User: The target is the mRNA interferase MazF from Alphaproteobacteria.

Target sequence: MFEVGDVVRFHSTIAGKEKFHLCLGRTENEAIFAFLFLNSGSGFRGDCVLDDGQFPGLPKSPTGKSVVSFSLLVRVKEEKLPAFGATKVGAIDGHLAGELAAFAKEVRSLTRQQQAFVVSALESLFI

Starting binder: GLTKEQKKVVKEVKKAAKEGKPIKELKKIGKKFAKLFPKIKIKKVIDELSKDEILILFEELISLVKNNFLLDNQ

Modelled complex:
Amino acid sequence: MFEVGDVVRFHSTIAGKEKFHLCLGRTENEAIFAFLFLNSGSGFRGDCVLDDGQFPGLPKSPTGKSVVSFSLLVRVKEEKLPAFGATKVGAIDGHLAGELAAFAKEVRSLTRQQQAFVVSALESLFI
Amino acid sequence: GLTKEQKKVVKEVKKAAKEGKPIKELKKIGKKFAKLFPKIKIKKVIDELSKDEILILFEELISLVKNNFLLDNQ
């Protein structure tokens, strides 16, 4: 299926359109995967703005920026991912995971439990 | 930033998520939310969701409203 750090494209129920996501792996309910939105623009509390080109598999950003949104922990049932057209387009490396984990430790946009989950998932990409 | 009506429906979503209301009531609340937050395109999809999926969606909606606060002209 998908692994932590995978960049996955699928139809987002909440956005009502196809979106790119960063996979954070399975939640405590192993039937549910967690993701972060990858956007081209910022505007949400907890948005991490990076230069374009750091995420493998993402199309060129019209803003010159790639945004990882820590504003929302997206949770999707594994069984629904095929129906949403989920396709792996790339995976982040440990260097980017380290930058994102450092950012995640300081966000105020998630509950403490959600934050701990996100940080732990990103840190799992460290060898 | 939020209108009175928007604030009321957000409270309804929070209460429904906490209390685990029946699926029919969850769907009604979700459709009311969608009318008051038209940028969130859930109205057609919500009829196809199971109860547990709607509860997940409600937690996501709460987070979205909370963290988009800086962009609202409340």
């Amino acid at each position: 299926m998908f692994e932590v750090g995978d960049v996955v494209r699928f139809h987002s129920t909440i956005a009502g359109k196809e979106k790119f996501h960063l996979c954070l792996g399975r939640t405590e309910n192993e039937a549910i995967f967690a993701f972060l939105f990858l956007n081209s623009g910022s505007g949400f509390r907890g948005d991490c703005v990076l230069d374009d080109g750091q995420f493998p598999g993402l199309p060129k950003s019209p803003t010159g920026k790639s945004v990882v949104s820590f504003s929302l922990l997206v949770r999707v049932k594994e069984e629904k991912l095929p129906a949403f057209g989920a396709t792996k387009v790339g995976a982040i490396d440990g260097h980017l995971a380290g930058e994102l984990a450092a950012f995640a430790k300081e966000v105020r946009s998630l509950t403490r439990q959600q934050q701990a989950f996100v940080v732990s998932a990103l840190e799992s990409l460290f060898i | 930033g939020l209108t009175k009506e928007q604030k009321k429906v957000v409270k309804e979503v929070k209460k429904a998520a906490k209390e685990g209301k029946p699926i029919k009531e969850l769907k009604k609340i979700g459709k009311k939310f969608a009318k008051l937050f038209p940028k969130i395109k859930i109205k057609k999809v919500i009829d196809e969701l199971s109860k547990d999926e709607i509860l997940i969606l409600f937690e996501e909606l709460i987070s979205l409203v909370k963290n988009n606060f800086l962009l609202d002209n409340q």

Reply: All structures and binding effects here are computed predictions, not measurements.

User: Does mutating the binder's Glu48 to Lys, Ile56 to Glu and Asn67 to Ser weaken or strengthen its grip?

Reply: It greatly weakens the predicted grip, leaving no reliable pose. Originally, Ile56 rests against target Arg75, Asn67 hydrogen-bonds to the target backbone at Arg45, Ser71 and Ser109, and Glu48 has no steady contact. Charging a hydrophobic position or shortening Asn67 could each hurt. The starting design remains the reference, the best so far, on which each step builds.

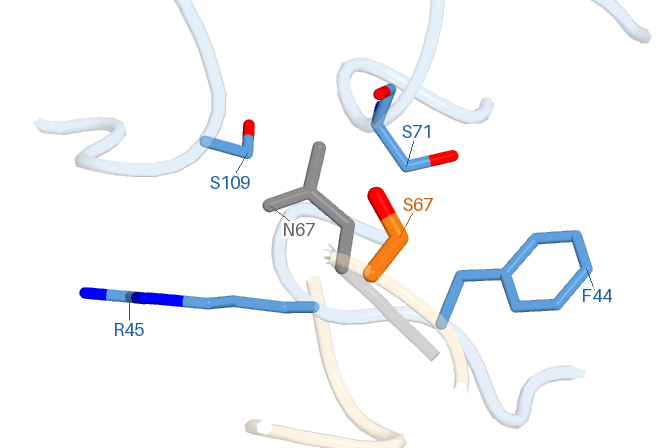
Asn67 to Ser, overlaid on the earlier pose, with the old side chain gray, the new orange, and target Arg45, Ser71 and Ser109 blue. These views use one predicted model apiece and draw its polar contacts as dashes; the text counts only contacts that most of the models share.

User: What do Glu60 to His and Phe69 to Val do to affinity?

Reply: They raise predicted affinity, and both enter the reference. Glu60 lies against target Leu72 and hydrogen-bonds to the Arg75 backbone. His60 keeps both contacts and adds packing with target Ile14, Val74 and Arg75, so a ring may suit this largely hydrophobic patch better than a carboxylate. Val69 meets target Phe44, where Phe69 has no steady partner, while binder Leu61 leaves target Ile14. Either mutation could supply the gain.

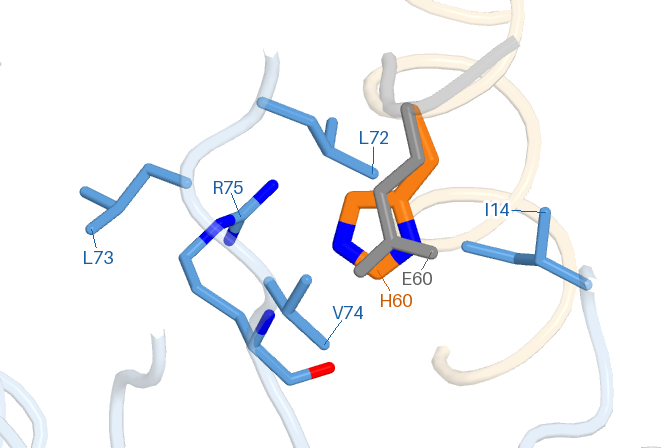
Glu60 to His, with target Ile14, Leu72, Val74 and Arg75.

User: Tell me whether Asn68 to Gly and Asn73 to Asp leave binding better or worse than the reference.

Reply: Neither; predicted binding is about equal, so neither is kept. Both are peripheral loop positions: Gly68 still brushes target Phe44, and Asp73 gives up only a faint touch on target Lys17.

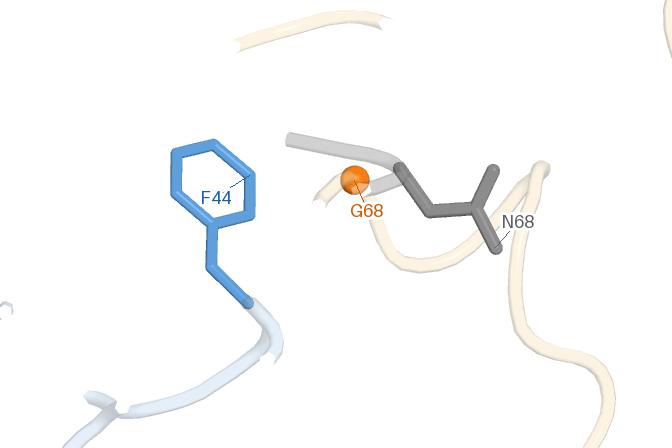
Asn68 to Gly, with target Phe44.

User: Does Asn73 to Asp alone loosen or tighten the grip?

Reply: The modelled grip is essentially unchanged, and the reference stays. Asp73 grazes target Lys17, as Asn73 does, plus Lys19, Asn39 and Gly41, but its new charge forms no salt bridge.

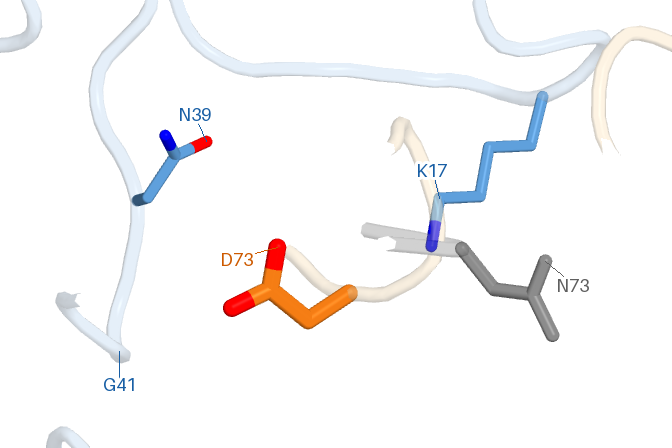
Asn73 to Asp, overlaid on the new pose, with target Lys17, Asn39 and Gly41.

User: How do Asp52 to Glu, Leu64 to Arg and Asp72 to Leu affect affinity?

Reply: Predicted affinity falls sharply, with no dependable pose, and they are dropped. In the reference, Asp52 forms a salt bridge with target Lys77, Leu64 sits against target Ile14 and Leu72, and Asp72 has no steady partner. Arginine probably suits those hydrophobic neighbours poorly, though the longer acid may also disturb the bridge.

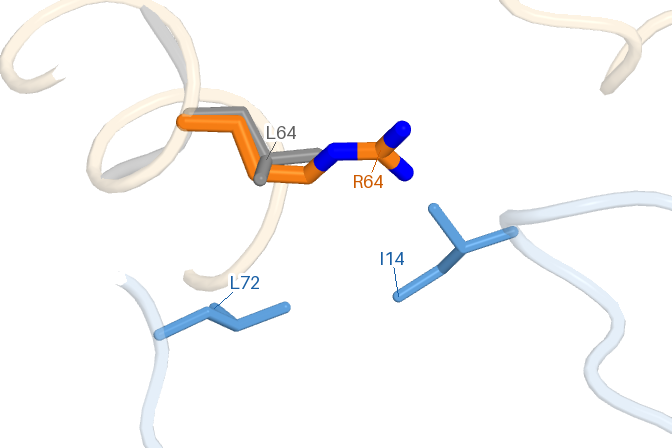
Leu64 to Arg, overlaid on the earlier pose, with target Ile14 and Leu72.

User: Is binding better or worse with Ile56 to His, Asn73 to Tyr and Gln74 to Ala?

Reply: Far worse in the prediction, which cannot place the binder reliably, so the reference stands. Asn73 and Gln74 only skim the target, making the loss of Ile56 against target Arg75 a likely but unproven cause.

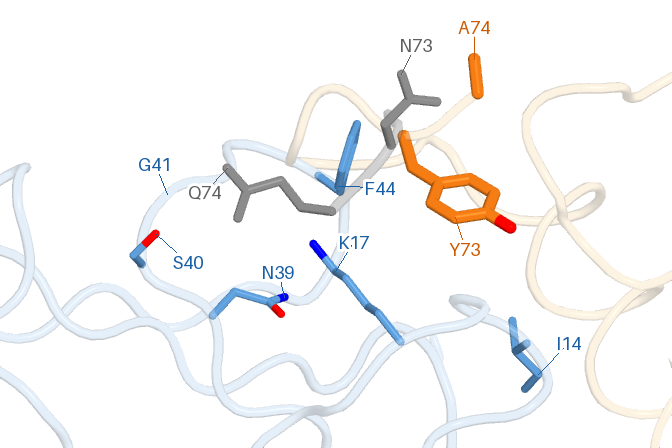
Asn73 to Tyr and Gln74 to Ala, overlaid on the earlier pose, with target Lys17, Asn39 and Ser40.

User: Do Ser63 to Pro and Asn68 to Gly weaken or strengthen the grip?

Reply: They weaken the predicted grip and are set aside. Pro63 presses on target Leu72, which Ser63 only grazes, but binder positions 68 and 69 lose touch with target Phe44. Proline can strain a helix and glycine can loosen a loop, yet the contacts establish no cause.

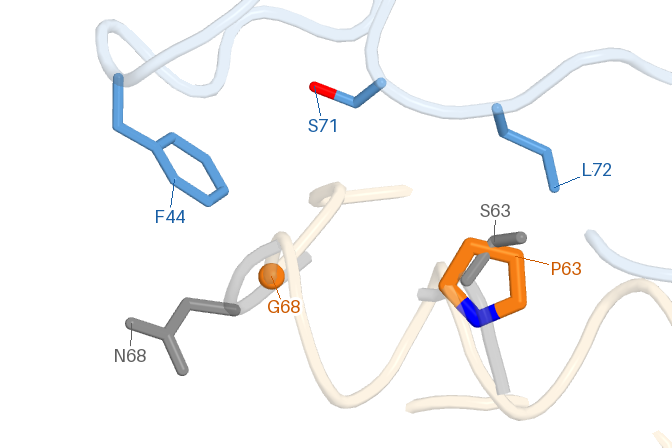
Ser63 to Pro and Asn68 to Gly, with target Phe44, Ser71 and Leu72.

User: What do Ser50 to Ala and Asn73 to Asp do to affinity?

Reply: Nothing meaningful; computed affinity holds steady, as does the reference. Ala50 loses a light touch on target Lys77, and position 73 brushes target Phe44 instead of Lys17. Such glancing contacts seem to matter little.

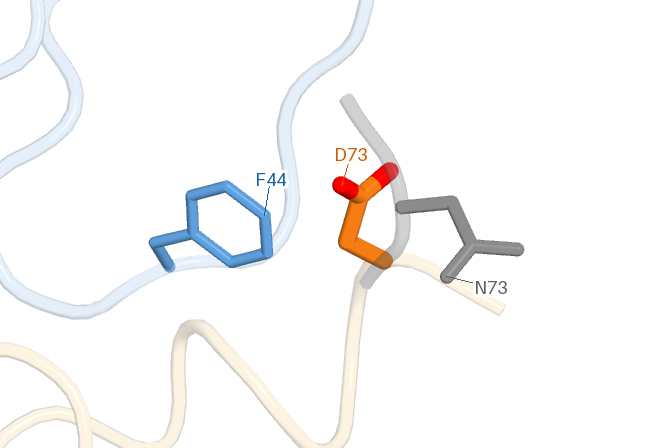
Asn73 to Asp, with target Phe44.

User: Tell me whether Leu55 to Ile, Asn68 to Gly and Asn73 to Asp leave binding better or worse.

Reply: Better, as modelled, and all three are carried forward. The two loop mutations are neutral together in the third step, which points to Ile55, at least in their company. Neither leucine nor isoleucine at this helix position steadily touches the target, so the contacts do not explain the gain.

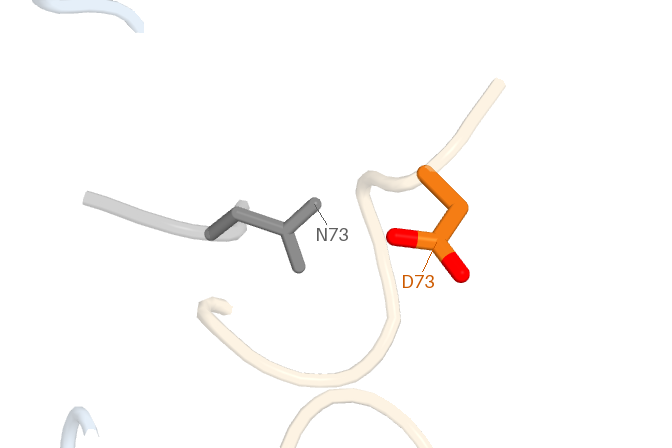
Asn73 to Asp, overlaid on the new pose, with no target residue close enough to draw.

User: Does reverting His60 to Glu and Val69 to Phe weaken or strengthen the grip?

Reply: It weakens the predicted grip, so His60 and Val69 stay. Glu60 retains target Leu72 and the backbone hydrogen bond but loses packing with target Ile14, Val74 and Arg75, while Phe69 merely skims target Phe44. This supports the second step, again without separating the pair.

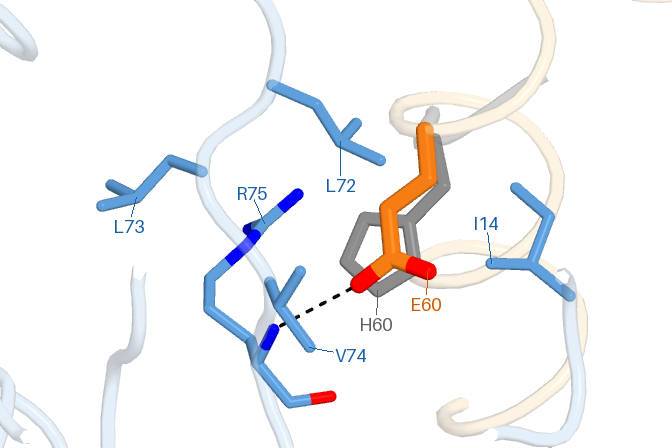
His60 to Glu, with target Ile14, Leu72, Val74 and Arg75.

User: What happens to affinity with Ile56 to Glu and Gly68 to Ile?

Reply: It is predicted to drop steeply, without a trustworthy pose, and both are discarded. Here Ile56 lightly touches target Ile32 and Arg75, and Gly68 grazes target Phe44. Such faint contacts explain little, although every variant replacing Ile56 fares badly, even with an acid that might pair with Arg75.

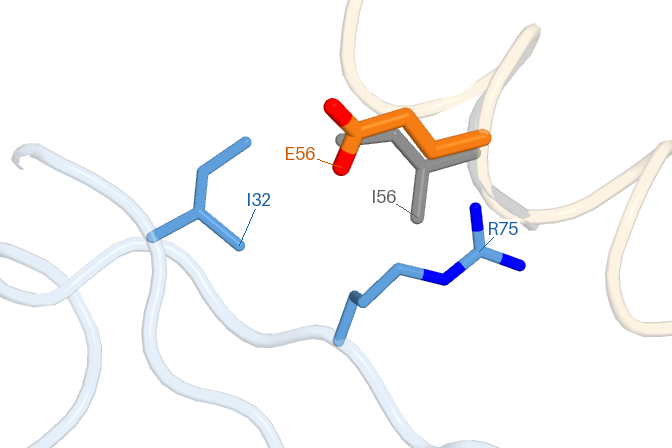
Ile56 to Glu, overlaid on the earlier pose, with target Ile32 and Arg75.

User: Is binding better or worse after Lys41 to Met, Glu59 to Gln and Leu64 to Val?

Reply: Much worse by prediction, with no settled pose, so the reference holds. There, Lys41 lies against target Ala15 and Gly16, Glu59 forms a salt bridge with target Arg75, and Leu64 meets target Leu72. Glutamine removes the bridging charge and valine has less reach; either may contribute, as may Met41.

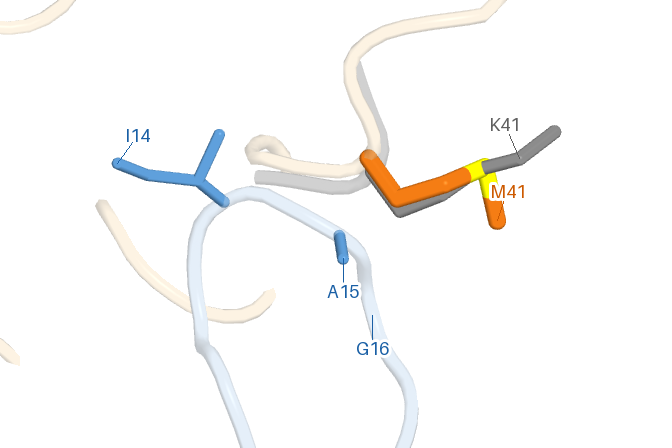
Lys41 to Met, overlaid on the earlier pose, with target Ala15 and Gly16.

User: Do Ser50 to Tyr and Asn67 to Ser loosen or tighten the grip?

Reply: They loosen the modelled grip severely, leaving the pose uncertain, and are not kept. Serine may be too short to reproduce Asn67's hydrogen bonds to the target backbone at Ser71 and Ser109. Tyrosine also adds bulk where Ser50 just reaches target Lys77.

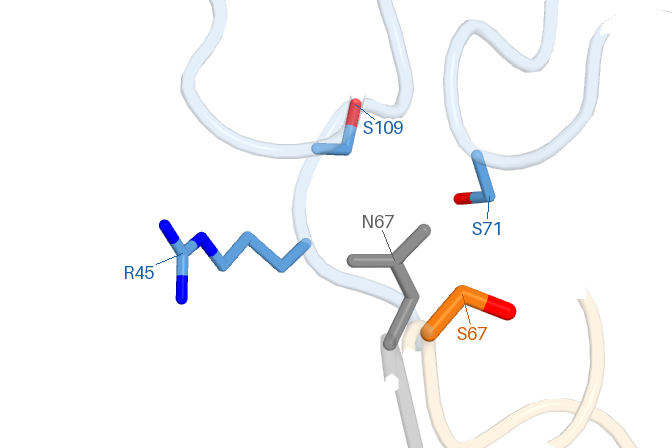
Asn67 to Ser, with target Arg45, Ser71 and Ser109.

User: What do Ser50 to Asp and Asp52 to Lys do to affinity?

Reply: They greatly lower predicted affinity, give no reliable pose and are dropped. Lys52 would turn the salt bridge with target Lys77 into repulsion, and the new acid at binder position 50 apparently cannot compensate.

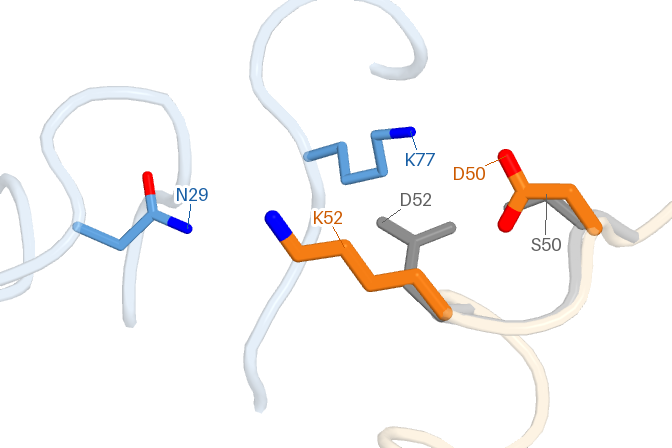
Asp52 to Lys and Ser50 to Asp, overlaid on the earlier pose, with target Asn29 and Lys77.

User: Tell me whether Asp52 to Tyr and Asn67 to Thr leave binding better or worse.

Reply: Predicted binding is far worse, with no clear placement, and the reference stays. Tyrosine lacks Asp52's charge for target Lys77, and threonine lacks Asn67's amide for the target backbone. Either loss could be responsible.

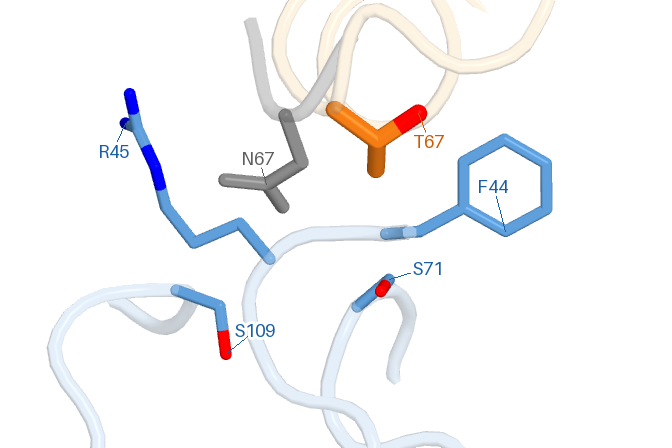
Asn67 to Thr, overlaid on the earlier pose, with target Arg45, Ser71 and Ser109.

User: Do Asp52 to Phe, Glu53 to Tyr and Leu64 to Val weaken or strengthen the grip?

Reply: They greatly weaken the computed grip, yield no convincing pose and are discarded. Asp52 and Glu53 pair with target Lys77 and Lys80, salt bridges that aromatic rings cannot make. Valine may also fall short of target Leu72.

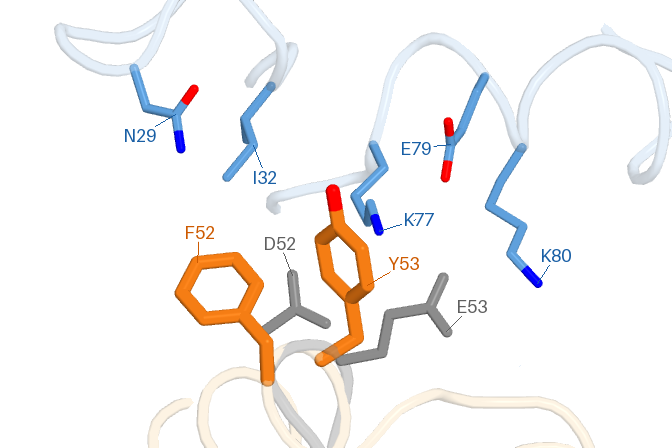
Glu53 to Tyr and Asp52 to Phe, overlaid on the earlier pose, with target Lys77, Glu79 and Lys80.

User: How do Lys41 to Gly and Glu59 to Asn affect affinity?

Reply: Expected affinity plunges and the pose is unresolved, so neither is kept. Glycine removes the side chain beside target Ala15 and Gly16, and asparagine removes the charge facing target Arg75. These binder positions only ever change together, so their effects cannot be separated.

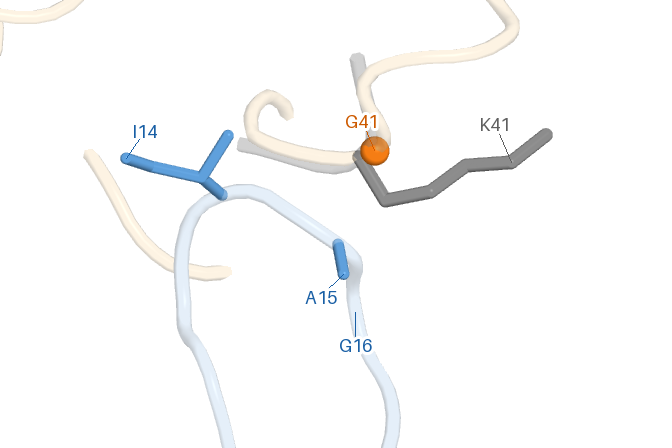
Lys41 to Gly, overlaid on the earlier pose, with target Ala15 and Gly16.

User: Is binding better or worse with Ser63 to Pro alone?

Reply: Better in the prediction, and Pro63 joins the reference. It turns serine's light touch on target Leu72 into packing. The backbones of binder Gly68 and Leu70 gain hydrogen bonds to target Ser71 and Asn39, and Ile56 reaches target Lys77, while Val69 leaves target Phe44. The Leu72 contact also appears in the unfavorable seventh step, so the benefit seems to depend on context, which now includes Ile55 and Asp73.

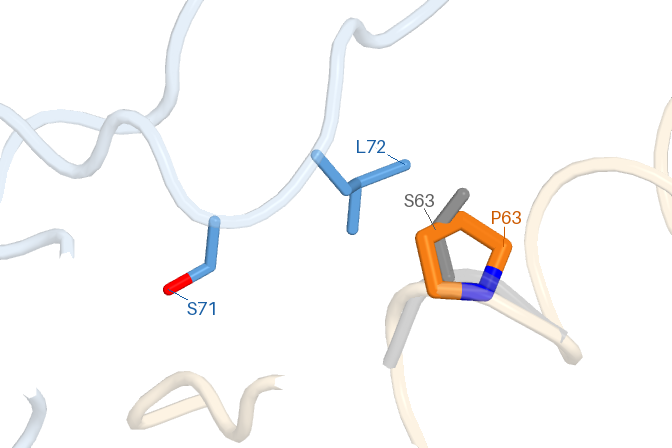
Ser63 to Pro, with target Ser71 and Leu72.

User: Do Ser50 to Ala and Ile62 to Glu weaken or strengthen the grip?

Reply: They strengthen the predicted grip, and both are kept. Neither loop position 50 nor helix position 62 steadily touches the target before or after, so contacts offer no explanation. Ala50 appears in an earlier neutral step, which hints at Glu62 without isolating it.

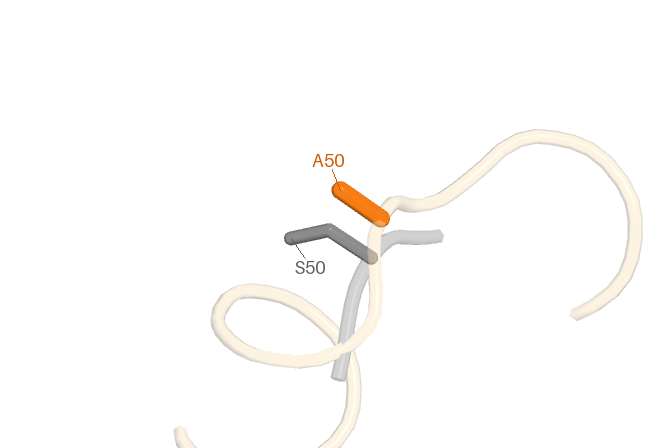
Ser50 to Ala, with no target residue close enough to draw.

User: Which design is best overall?

Reply: This latest reference, which has a confidently modelled interface and is predicted to bind far better than the start: GLTKEQKKVVKEVKKAAKEGKPIKELKKIGKKFAKLFPKIKIKKVIDELAKDEIIILFEHLEPLVKNGVLLDDQ

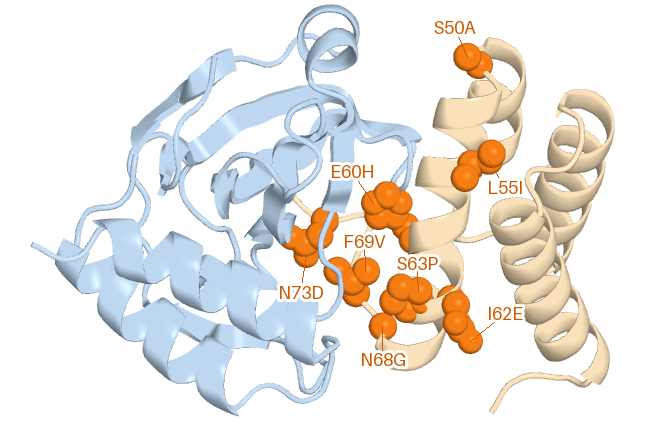
The final complex, with the target pale blue, the binder pale orange and side chains that differ from the start as orange spheres.

User: What does this target want from a binder?

Reply: The predictions favor an interface carried by the binder's fourth helix. Acids at 52, 53 and 59 meet the target's Lys77, Lys80 and Arg75, with hydrophobic Ile56 lying against Arg75 and Lys77. A histidine ring at 60 covers target Ile14, Leu72 and Val74, and Asn67's amide bonds to the target backbone at Ser71 and Ser109. In the final binder's tail, Leu70 and Leu71 meet target Phe44 and Phe37, Asp72 pairs with target Lys17, and Asp73 bonds to target Ser40, though no step isolates these contacts.

They also favor Ile55, the Ala50 and Glu62 pair, and Pro63, each in its particular setting. They disfavor combinations that remove the helix's interface acids, replace Ile56, Leu64 or Lys41, or shorten Asn67, although no single mutation can be blamed for those losses.